# Designing a nanobody against a DUF4440 domain-containing protein

Target, a bacterial DUF4440 domain-containing protein: MTVFDQLRRLEPIFHTPAFGRTLDDFARRMTDDYWEVGASGTRYGRAEILAHLAASPPVDAGQAGWALSEAGIAELGGGTYLFTYALTQGGRRTRRATLWVRAGDDWQIRYHQGTLCGRASSSQL

Starting nanobody binder, numbered sequentially: QVQLQESGGGLVQAGGSLRLSCAASGNTSILLIMGWYRQAPGKEREFVAAITRGLVPFYADSVKGRFTISRDNAKNTVYLQMNSLKPEDTAVYYCASLFLDYWGQGTQVTVSS

Structure prediction before any mutation:
Amino acid sequence: MTVFDQLRRLEPIFHTPAFGRTLDDFARRMTDDYWEVGASGTRYGRAEILAHLAASPPVDAGQAGWALSEAGIAELGGGTYLFTYALTQGGRRTRRATLWVRAGDDWQIRYHQGTLCGRASSSQL
Amino acid sequence: QVQLQESGGGLVQAGGSLRLSCAASGNTSILLIMGWYRQAPGKEREFVAAITRGLVPFYADSVKGRFTISRDNAKNTVYLQMNSLKPEDTAVYYCASLFLDYWGQGTQVTVSS
């Protein structure tokens, strides 16, 4: 199984069975210095994201009918990979970037960014 | 609409304690996660602690074991008990609703050596 296939099964982060189901699973998936930027431009650290996940348990992306497309991967060296994709959640479309790092035989996230796409219209080609 | 009002800041000697309070008013049913941030002069605002409506606490590494966050849902109030205070804890402390962008005005905490 390629690195792409391994990471694809884990994405979208927090929202797949392979990524994890419990708060402890999520904490183990995140490096100590994990952080992210939401579509609004707001920065969130590890503790803030764990608080959010505890208060608002993630839906399963497959059951919610979310569509992941345009996935790509780049090896950055030292067991670090950039995984990028577009995510469609109903009428909301974002582009996502996740920095993945190897953790033994498994993977942790180091950074994630979501960027809200403009209106899905013909002007976007 | 939510209003957040902090209280309990002040001047304290290193090793001392303070208890901050944050009273929420307005449409408080939407406040799933409440918490505290702080900002020292010349530094970025940083996360301190958060607590869910289900009373599950989360802490920044720098305050673990010294600070305790608690929440009284009936009073719509969040508390931060700060023990073993250090000069580096000196900052303006802000009450916030995490992920909803409601902020209090801030309360000054000054820890003298």
């Amino acid at each position: 199984m390629t690195v792409f296939d391994q990471l694809r099964r884990l994405e979208p982060i927090f929202h797949t069975p392979a990524f994890g189901r419990t708060l402890d699973d999520f904490a183990r998936r995140m490096t100590d210095d994990y952080w992210e930027v939401g579509a609004s431009g707001t920065r969130y650290g590890r503790a803030e994201i764990l608080a959010h996940l505890a208060a608002s348990p993630p839906v399963d992306a497959g059951q919610a009918g979310w569509a992941l497309s345009e996935a790509g991967i780049a090896e950055l060296g030292g067991g670090t990979y950039l995984f990028t994709y577009a995510l469609t959640q109903g009428g909301r479309r974002t582009r996502r970037a996740t920095l993945w790092v190897r953790a033994g035989d498994d993977w942790q996230i180091r950074y994630h960014q979501g960027t809200l796409c403009g209106r899905a219209s013909s002007s976007q080609l | 609409q939510v209003q957040l009002q902090e209280s309990g800041g002040g001047l304290v000697q290193a090793g001392g304690s303070l208890r901050l309070s944050c009273a929420a008013s307005g449409n408080t049913s939407i406040l799933l996660i409440m918490g505290w941030y702080r900002q020292a002069p010349g530094k970025e605002r940083e996360f301190v602690a958060a607590i869910t409506r289900g009373l599950v606490p989360f802490y920044a590494d720098s305050v673990k074991g010294r600070f305790t966050i608690s929440r009284d849902n009936a009073k719509n109030t969040v508390y931060l008990q700060m023990n073993s205070l250090k000069p580096e804890d000196t900052a303006v402390y802000y009450c916030a609703s995490l992920f909803l962008d409601y902020w209090g005005q801030g309360t000054q905490v000054t820890v003298s050596s």

All structures and binding outcomes here are computed predictions, with no measured affinities behind them.

## Variant 1

Problem: What happens to predicted affinity when T52S is introduced into the binder's CDR2?

Solution: Predicted affinity falls sharply. Binder Thr52 only grazes target Ala51, Ala54 and Ala55, yet with serine the complex cannot be modelled reliably. Such light contacts hardly explain the loss, though threonine's methyl group may help shape the loop.

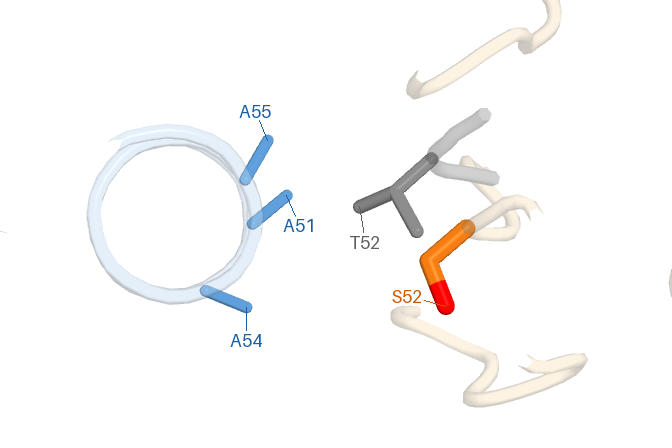
T52S near target Ala51, Ala54 and Ala55, with the old side chain gray, the new one orange and target residues blue. In every panel, a dashed line is a polar contact in that particular model; a bond that most other predictions lack is treated as absent in the text.

## Variant 2

Problem: Estimate whether F58Y, in CDR2, improves, impairs or maintains binding.

Solution: It likely impairs binding severely. Binder Phe58 rests against target Leu23, Leu50, Ala51 and Ala54, while the tyrosine variant has no dependable placement. This nonpolar patch probably offers the added hydroxyl no hydrogen-bond partner.

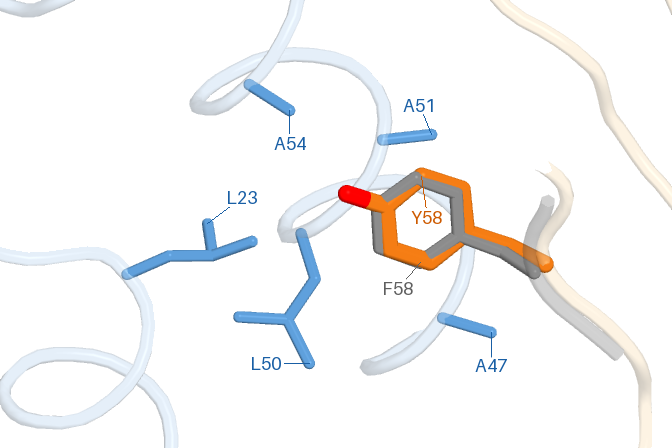
F58Y beside target Leu23, Ala47, Leu50, Ala51 and Ala54.

## Variant 3

Problem: If the F58Q variant were made, would it lose grip on the target?

Solution: Yes, its predicted grip loosens greatly, and its position becomes uncertain. Glutamine replaces the ring with a flexible polar amide, presumably a poor match for the target's leucines and alanines.

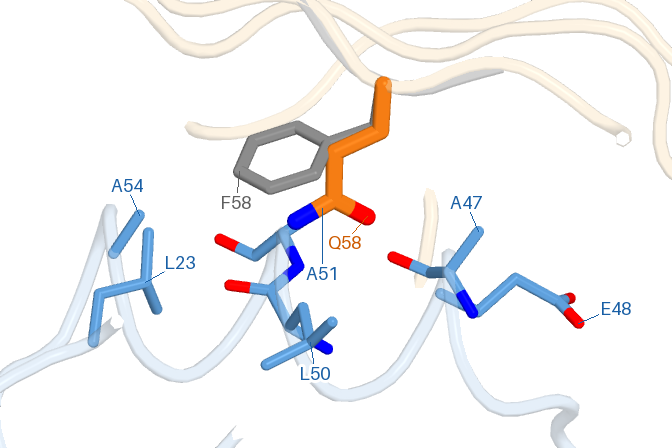
F58Q overlaid on the earlier pose, near target Leu23, Leu50 and Ala51.

## Variant 4

Problem: Classify binding after F58V and the CDR3 substitution F99R as increased, decreased or unchanged.

Solution: Greatly decreased in the prediction, with no trustworthy pose. Valine is probably too short to cover Phe58's patch, and arginine brings a charge where binder Phe99 lies against target Tyr44, Glu48 and His52. Either could be responsible.

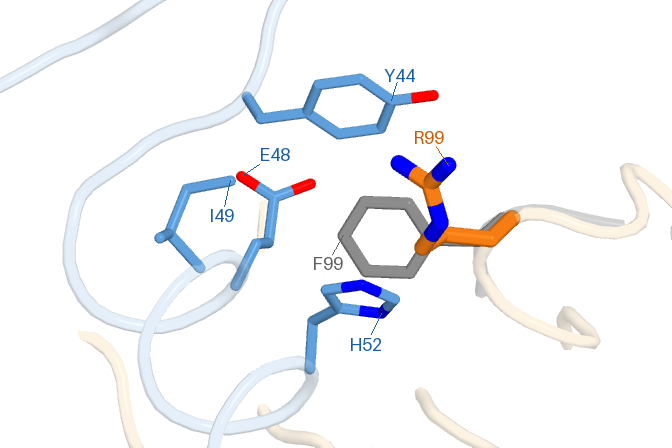
F99R overlaid on the earlier pose, near target Tyr44, Glu48, Ile49 and His52.

## Variant 5

Problem: Is the variant with I33V (CDR1), R53I (CDR2) and F99V predicted to be the better binder?

Solution: Yes, predicted better, and it replaces the starting design as the incumbent. Binder residue 33 shifts from target Ala51, His52 and Ala55 to Ala54 and Ala55. Val99 gives up target Tyr44 and Glu48, keeps His52 and adds Ala55 and Ser56, while binder Leu98 gains target Ala51. Binder residue 53 makes no lasting contact in either form. The smaller valines may let the binder settle against the target helix, but no substitution can be credited alone.

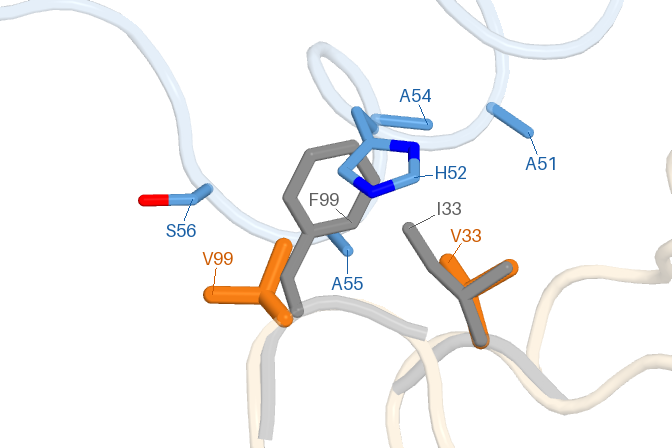
F99V and I33V near target His52, Ala54, Ala55 and Ser56, with the old binder overlaid on the new pose.

## Variant 6

Problem: Determine whether binding rises after F58E, V99F and L100E.

Solution: No, predicted binding falls steeply, and no reliable pose emerges. Glu58 would bring a charge onto the nonpolar patch, a plausible cause. However, Phe99 also replaces the valine touching target His52, Ala55 and Ser56, and Glu100 adds charge at a CDR3 position that had no stable contact.

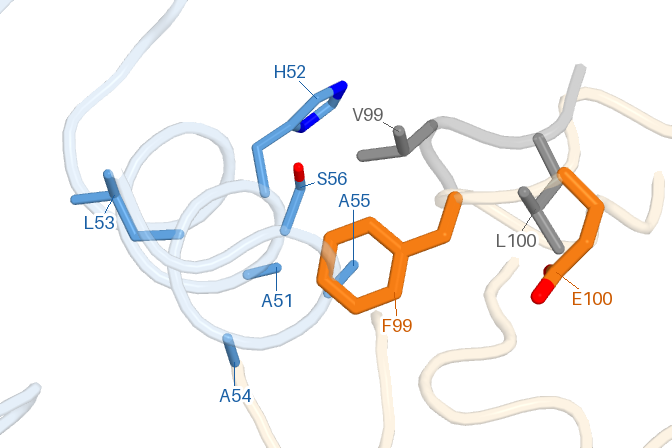
V99F and L100E overlaid on the earlier pose, near target His52, Ala55 and Ser56.

## Variant 7

Problem: What happens to affinity when V33H, A50S (CDR2) and V99A enter the binder?

Solution: Predicted affinity drops far, and the binder docks differently. Its His33 hydrogen-bonds to the backbone of target Pro57 and touches target Val59. Its Ser50 hydrogen-bonds to target Ser56, whereas the alanine only brushed Ala51. Ala99 merely skims target His15, Val59, Trp66 and Gln89. The new hydrogen bonds apparently cannot repay the valines' lost packing.

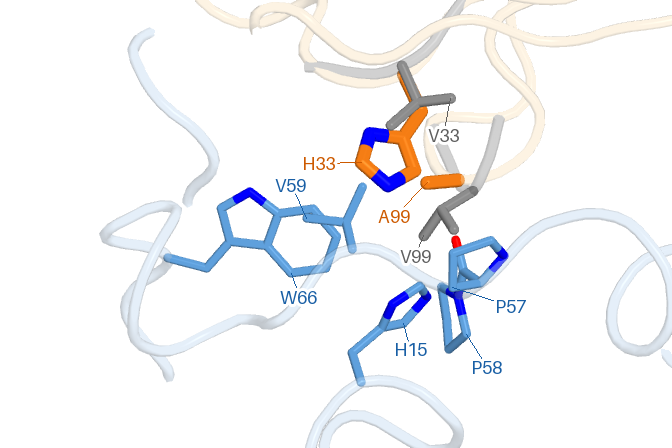
V33H and V99A near target His15, Pro57, Val59 and Trp66, with the old binder overlaid on the new pose.

## Variant 8

Problem: Estimate whether F58I with L98S, in CDR3, improves, impairs or maintains binding.

Solution: The pair likely impairs it badly, leaving the docking unresolved. Isoleucine lacks Phe58's broad ring, and small, polar serine probably cannot replace Leu98 against target Ala51 and His52. Their effects cannot be separated here.

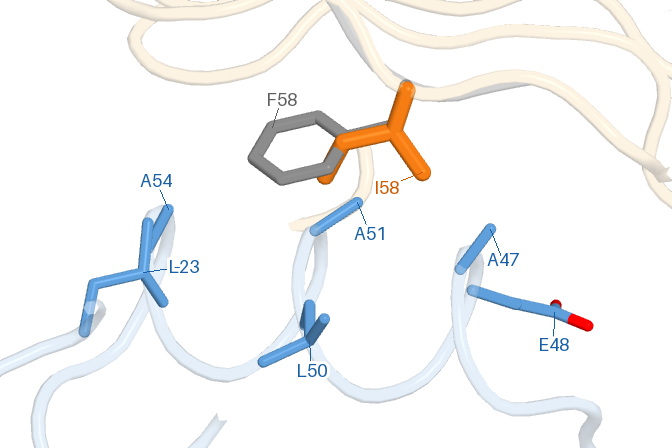
F58I overlaid on the earlier pose, near target Leu23, Leu50 and Ala51.

## Variant 9

Problem: Would L32K (CDR1) with Y59V (CDR2) cost the binder its grip?

Solution: No, the predicted grip tightens, and this variant becomes the incumbent. Before and after, binder residue 32 only brushes target Ala55, and binder residue 59 only brushes target Ala47. The contacts do not explain the gain or show which substitution matters.

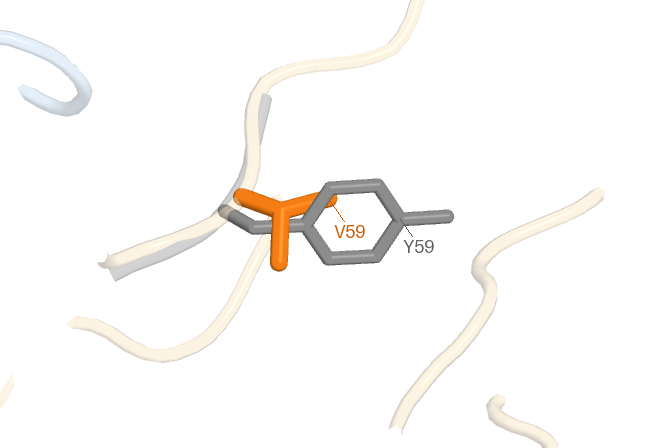
Y59V, with no target residue close enough to draw.

## Variant 10

Problem: Classify the effect of D101G, in CDR3, as increased, decreased or unchanged binding.

Solution: Increased, by prediction, so Gly101 joins the incumbent. Neither aspartate nor glycine holds a contact with the target. The benefit is presumably indirect, perhaps from removing a negative charge or freeing the backbone near binder Leu98 and Val99.

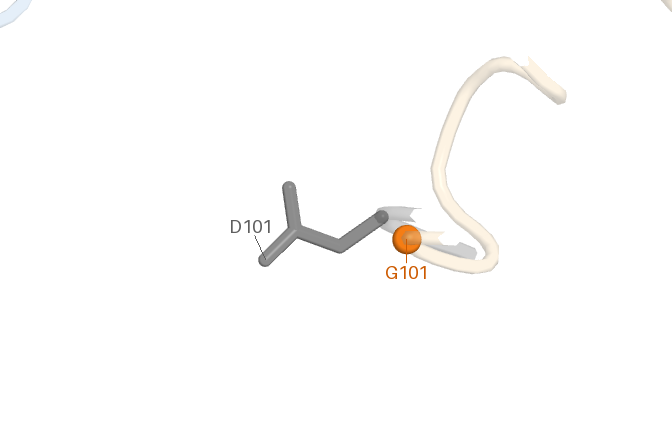
D101G, with no target residue near enough to show.

## Variant 11

Problem: Is the F58L variant predicted to be the better binder?

Solution: No, predicted much worse, without a credible pose. The incumbent's Phe58 covers target Leu23, Ala47, Leu50, Ala51 and Ala54. Leucine is also hydrophobic, so this single substitution suggests that the patch needs the ring's size and flat shape.

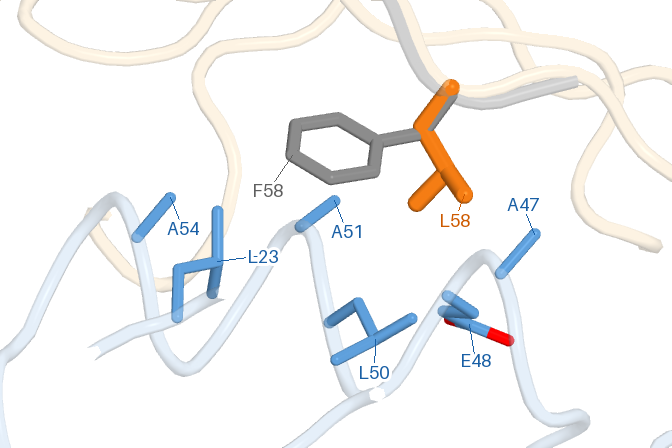
F58L overlaid on the earlier pose, near target Leu23, Ala47, Leu50, Ala51 and Ala54.

## Variant 12

Problem: Determine whether binding rises after L98V.

Solution: No, computed binding falls heavily. Leu98 sits against target Ala51 and His52, whereas Val98 only grazes Thr42 and Tyr44. Binder Val33 slides from target Ala54 and Ala55 to Ala51 and His52, and target Ala55 trades binder Val99 for Thr52. Leucine's reach and shape seem to hold the interface in register.

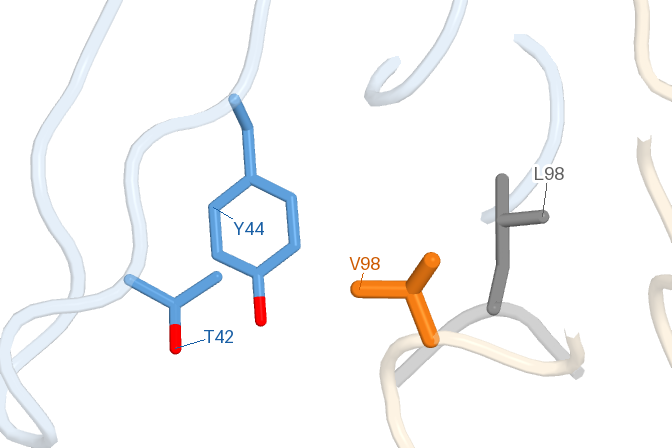
L98V near target Thr42 and Tyr44, with the old binder overlaid on the new pose.

## Variant 13

Problem: What happens to affinity when the binder takes V33Y and A50M?

Solution: Predicted affinity plunges, and the binder finds no convincing placement. Both side chains grow, one where binder Val33 meets target Ala54 and Ala55, the other where binder Ala50 skims target Ala51. Either may crowd the helix.

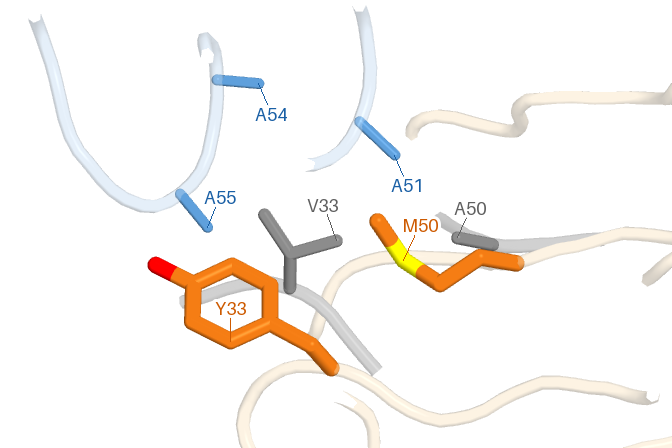
V33Y and A50M beside target Ala51, Ala54 and Ala55.

## Variant 14

Problem: Estimate whether P57G, F58Q and V59Y, all in CDR2, improve, impair or maintain binding.

Solution: They likely impair it greatly, and the pose is uncertain. Binder Pro57 has no persistent contact and binder Val59 only a glancing one with target Ala47. Losing Phe58 is the main suspect, since F58Q alone had a similar outcome in variant 3.

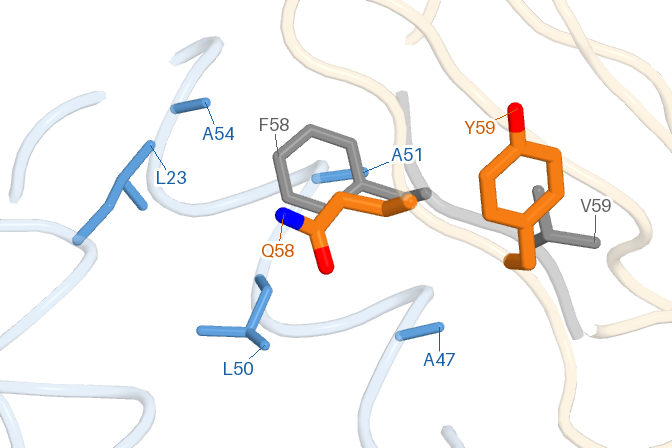
F58Q and V59Y with target Leu23, Ala47, Leu50, Ala51 and Ala54.

## Variant 15

Problem: Would the binder lose grip with V33I and V59P?

Solution: Yes, its predicted grip loosens. Ile33 keeps target Ala55 but swaps Ala54 for Ala51, and binder Pro59 brushes target Ala47 as valine did. Binder Phe58, Leu98 and Val99 lose target Ala47, Ala51 and His52, respectively. Isoleucine's extra carbon may displace neighbouring contacts, or proline may distort the backbone.

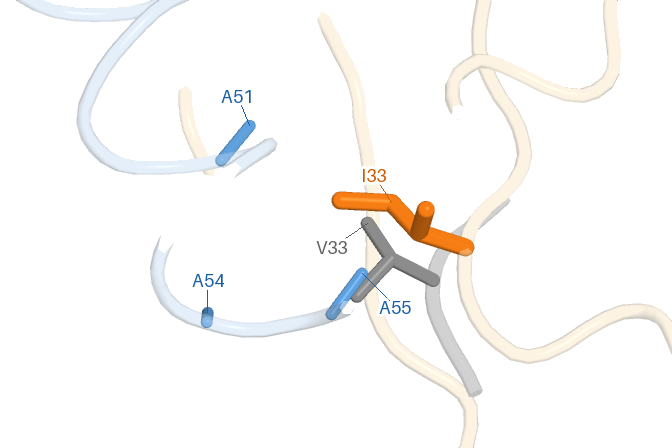
V33I beside target Ala51, Ala54 and Ala55.

## Variant 16

Problem: Classify binding after T52V, L98T and V99L as increased, decreased or unchanged.

Solution: Strongly decreased in the model. Binder Val52 now leans on target Ala55, where threonine only grazed Ala54. Thr98 hydrogen-bonds to target His52 but gives up Ala51, Leu99 loses target Ser56, and binder Val33 loses target Ala54. The hydrogen bond seems a poor trade for leucine's packing, though all three substitutions may contribute.

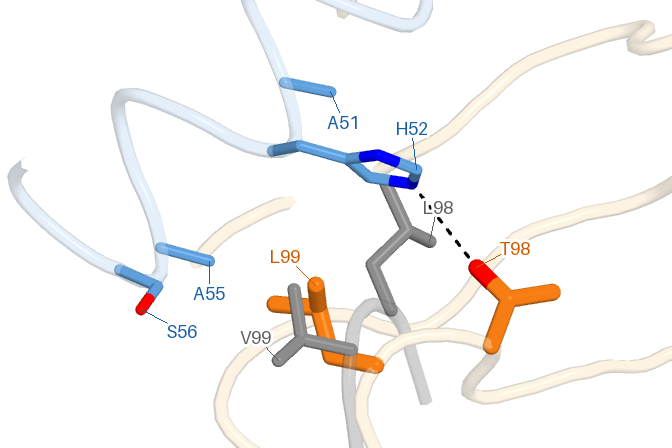
V99L and L98T beside target Ala51, His52, Ala55 and Ser56.

## Variant 17

Problem: Is the variant with V33I, F58Y and V99I predicted to be the better binder?

Solution: No, predicted far worse. Tyr58 keeps target Leu50, Ala51 and Ala54 but loses Leu23 and Ala47. Ile33 again trades target Ala54 for Ala51, which binder Leu98 loses, and Ile99 lets go of target Ser56. Three small enlargements may spoil a close fit, and F58Y was already unfavorable alone.

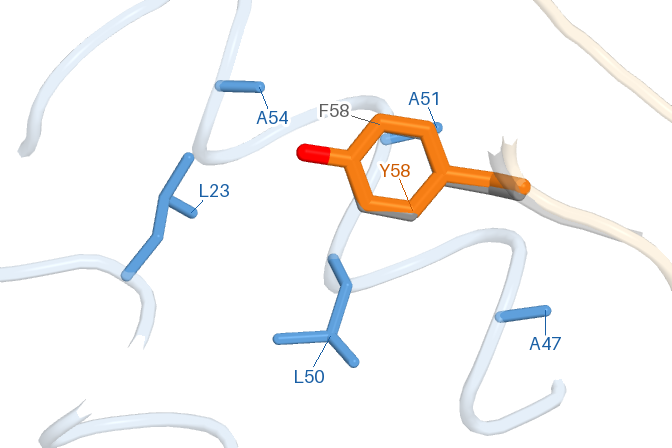
F58Y against target Leu23, Ala47, Leu50, Ala51 and Ala54.

## Variant 18

Problem: Determine whether binding rises after L98I.

Solution: No, predicted binding falls a long way. Ile98 leaves target Ala51 and His52 and just skims Glu48. Binder Val33 moves from target Ala54 and Ala55 to Ala51, and Phe58 loses target Ala47. Binder Thr52 and Val99 gain target Ala55 and Tyr44, respectively. Isoleucine matches leucine in size but branches next to the backbone, like valine and threonine, so shape appears decisive.

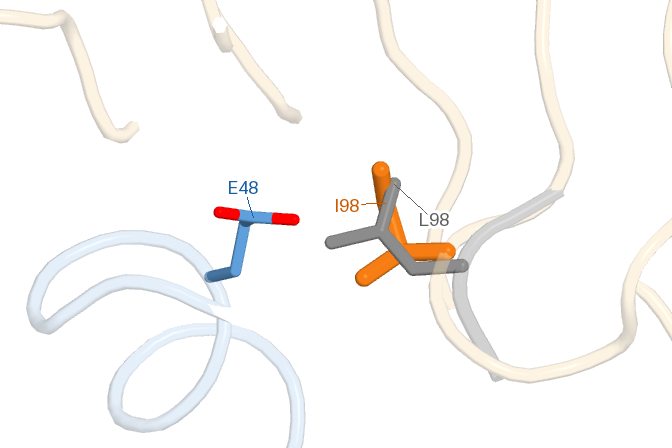
L98I near target Glu48, with the old binder overlaid on the new pose.

## Variant 19

Problem: What happens to affinity when V59Y and V99F are introduced into the binder?

Solution: Predicted affinity falls. Binder Tyr59 grazes target Ala47 as valine did. Phe99 keeps target His52 but exchanges Ala55 and Ser56 for Tyr44, Glu48 and Ile49. Binder Val33 again retreats to target Ala51, Thr52 gains target Ala55, and Phe58 loses target Ala47. The ring may pull the binder toward its starting arrangement, though the two reversions are not tested separately.

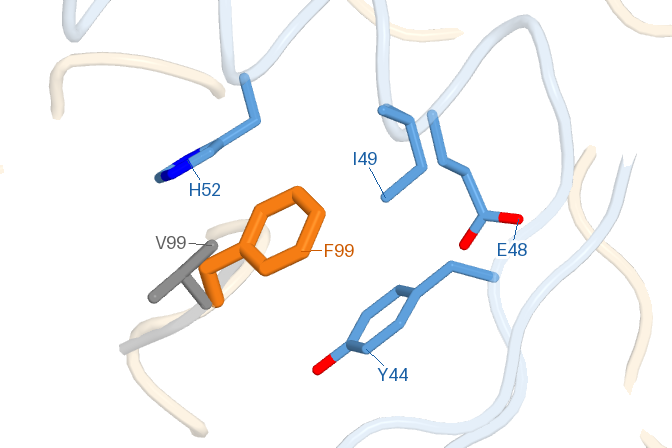
V99F near target Tyr44, Glu48, Ile49 and His52, with the old binder overlaid on the new pose.

## What the predictions favor

The best design is variant 10, carrying L32K, I33V, R53I, Y59V, F99V and D101G. It is predicted to bind far better than the starting nanobody, with a confidently modelled interface.

Final sequence: QVQLQESGGGLVQAGGSLRLSCAASGNTSILKVMGWYRQAPGKEREFVAAITIGLVPFVADSVKGRFTISRDNAKNTVYLQMNSLKPEDTAVYYCASLVLGYWGQGTQVTVSS

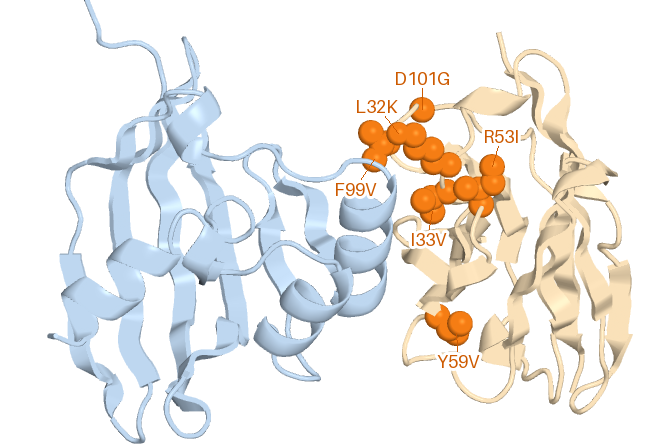
The final complex, with the target pale blue, the binder pale orange and side chains that differ from the start as orange spheres.

The predictions favor close, mostly nonpolar packing along the target's helical surface from Ala47 to Ala55. The binder needs phenylalanine at 58, over target Leu23, Ala47, Leu50, Ala51 and Ala54, and leucine at 98, against target Ala51 and His52. Every variant replacing either is predicted to be much worse.

Compact valines suit binder positions 33, against target Ala54 and Ala55, and 99, against target His52, Ala55 and Ser56, although neither is tested alone. In the binder's framework, Tyr37 hydrogen-bonds to target Glu48 and Phe47 contacts target Ala47 and Glu48, with neither ever varied. At the binder's periphery, the predictions favor keeping Thr52 and using Gly101.

They argue against polar or non-aromatic side chains at binder position 58, shorter or β-branched ones at 98, extra bulk at 33, 50 and 99, and new hydrogen bonds that come at the cost of packing.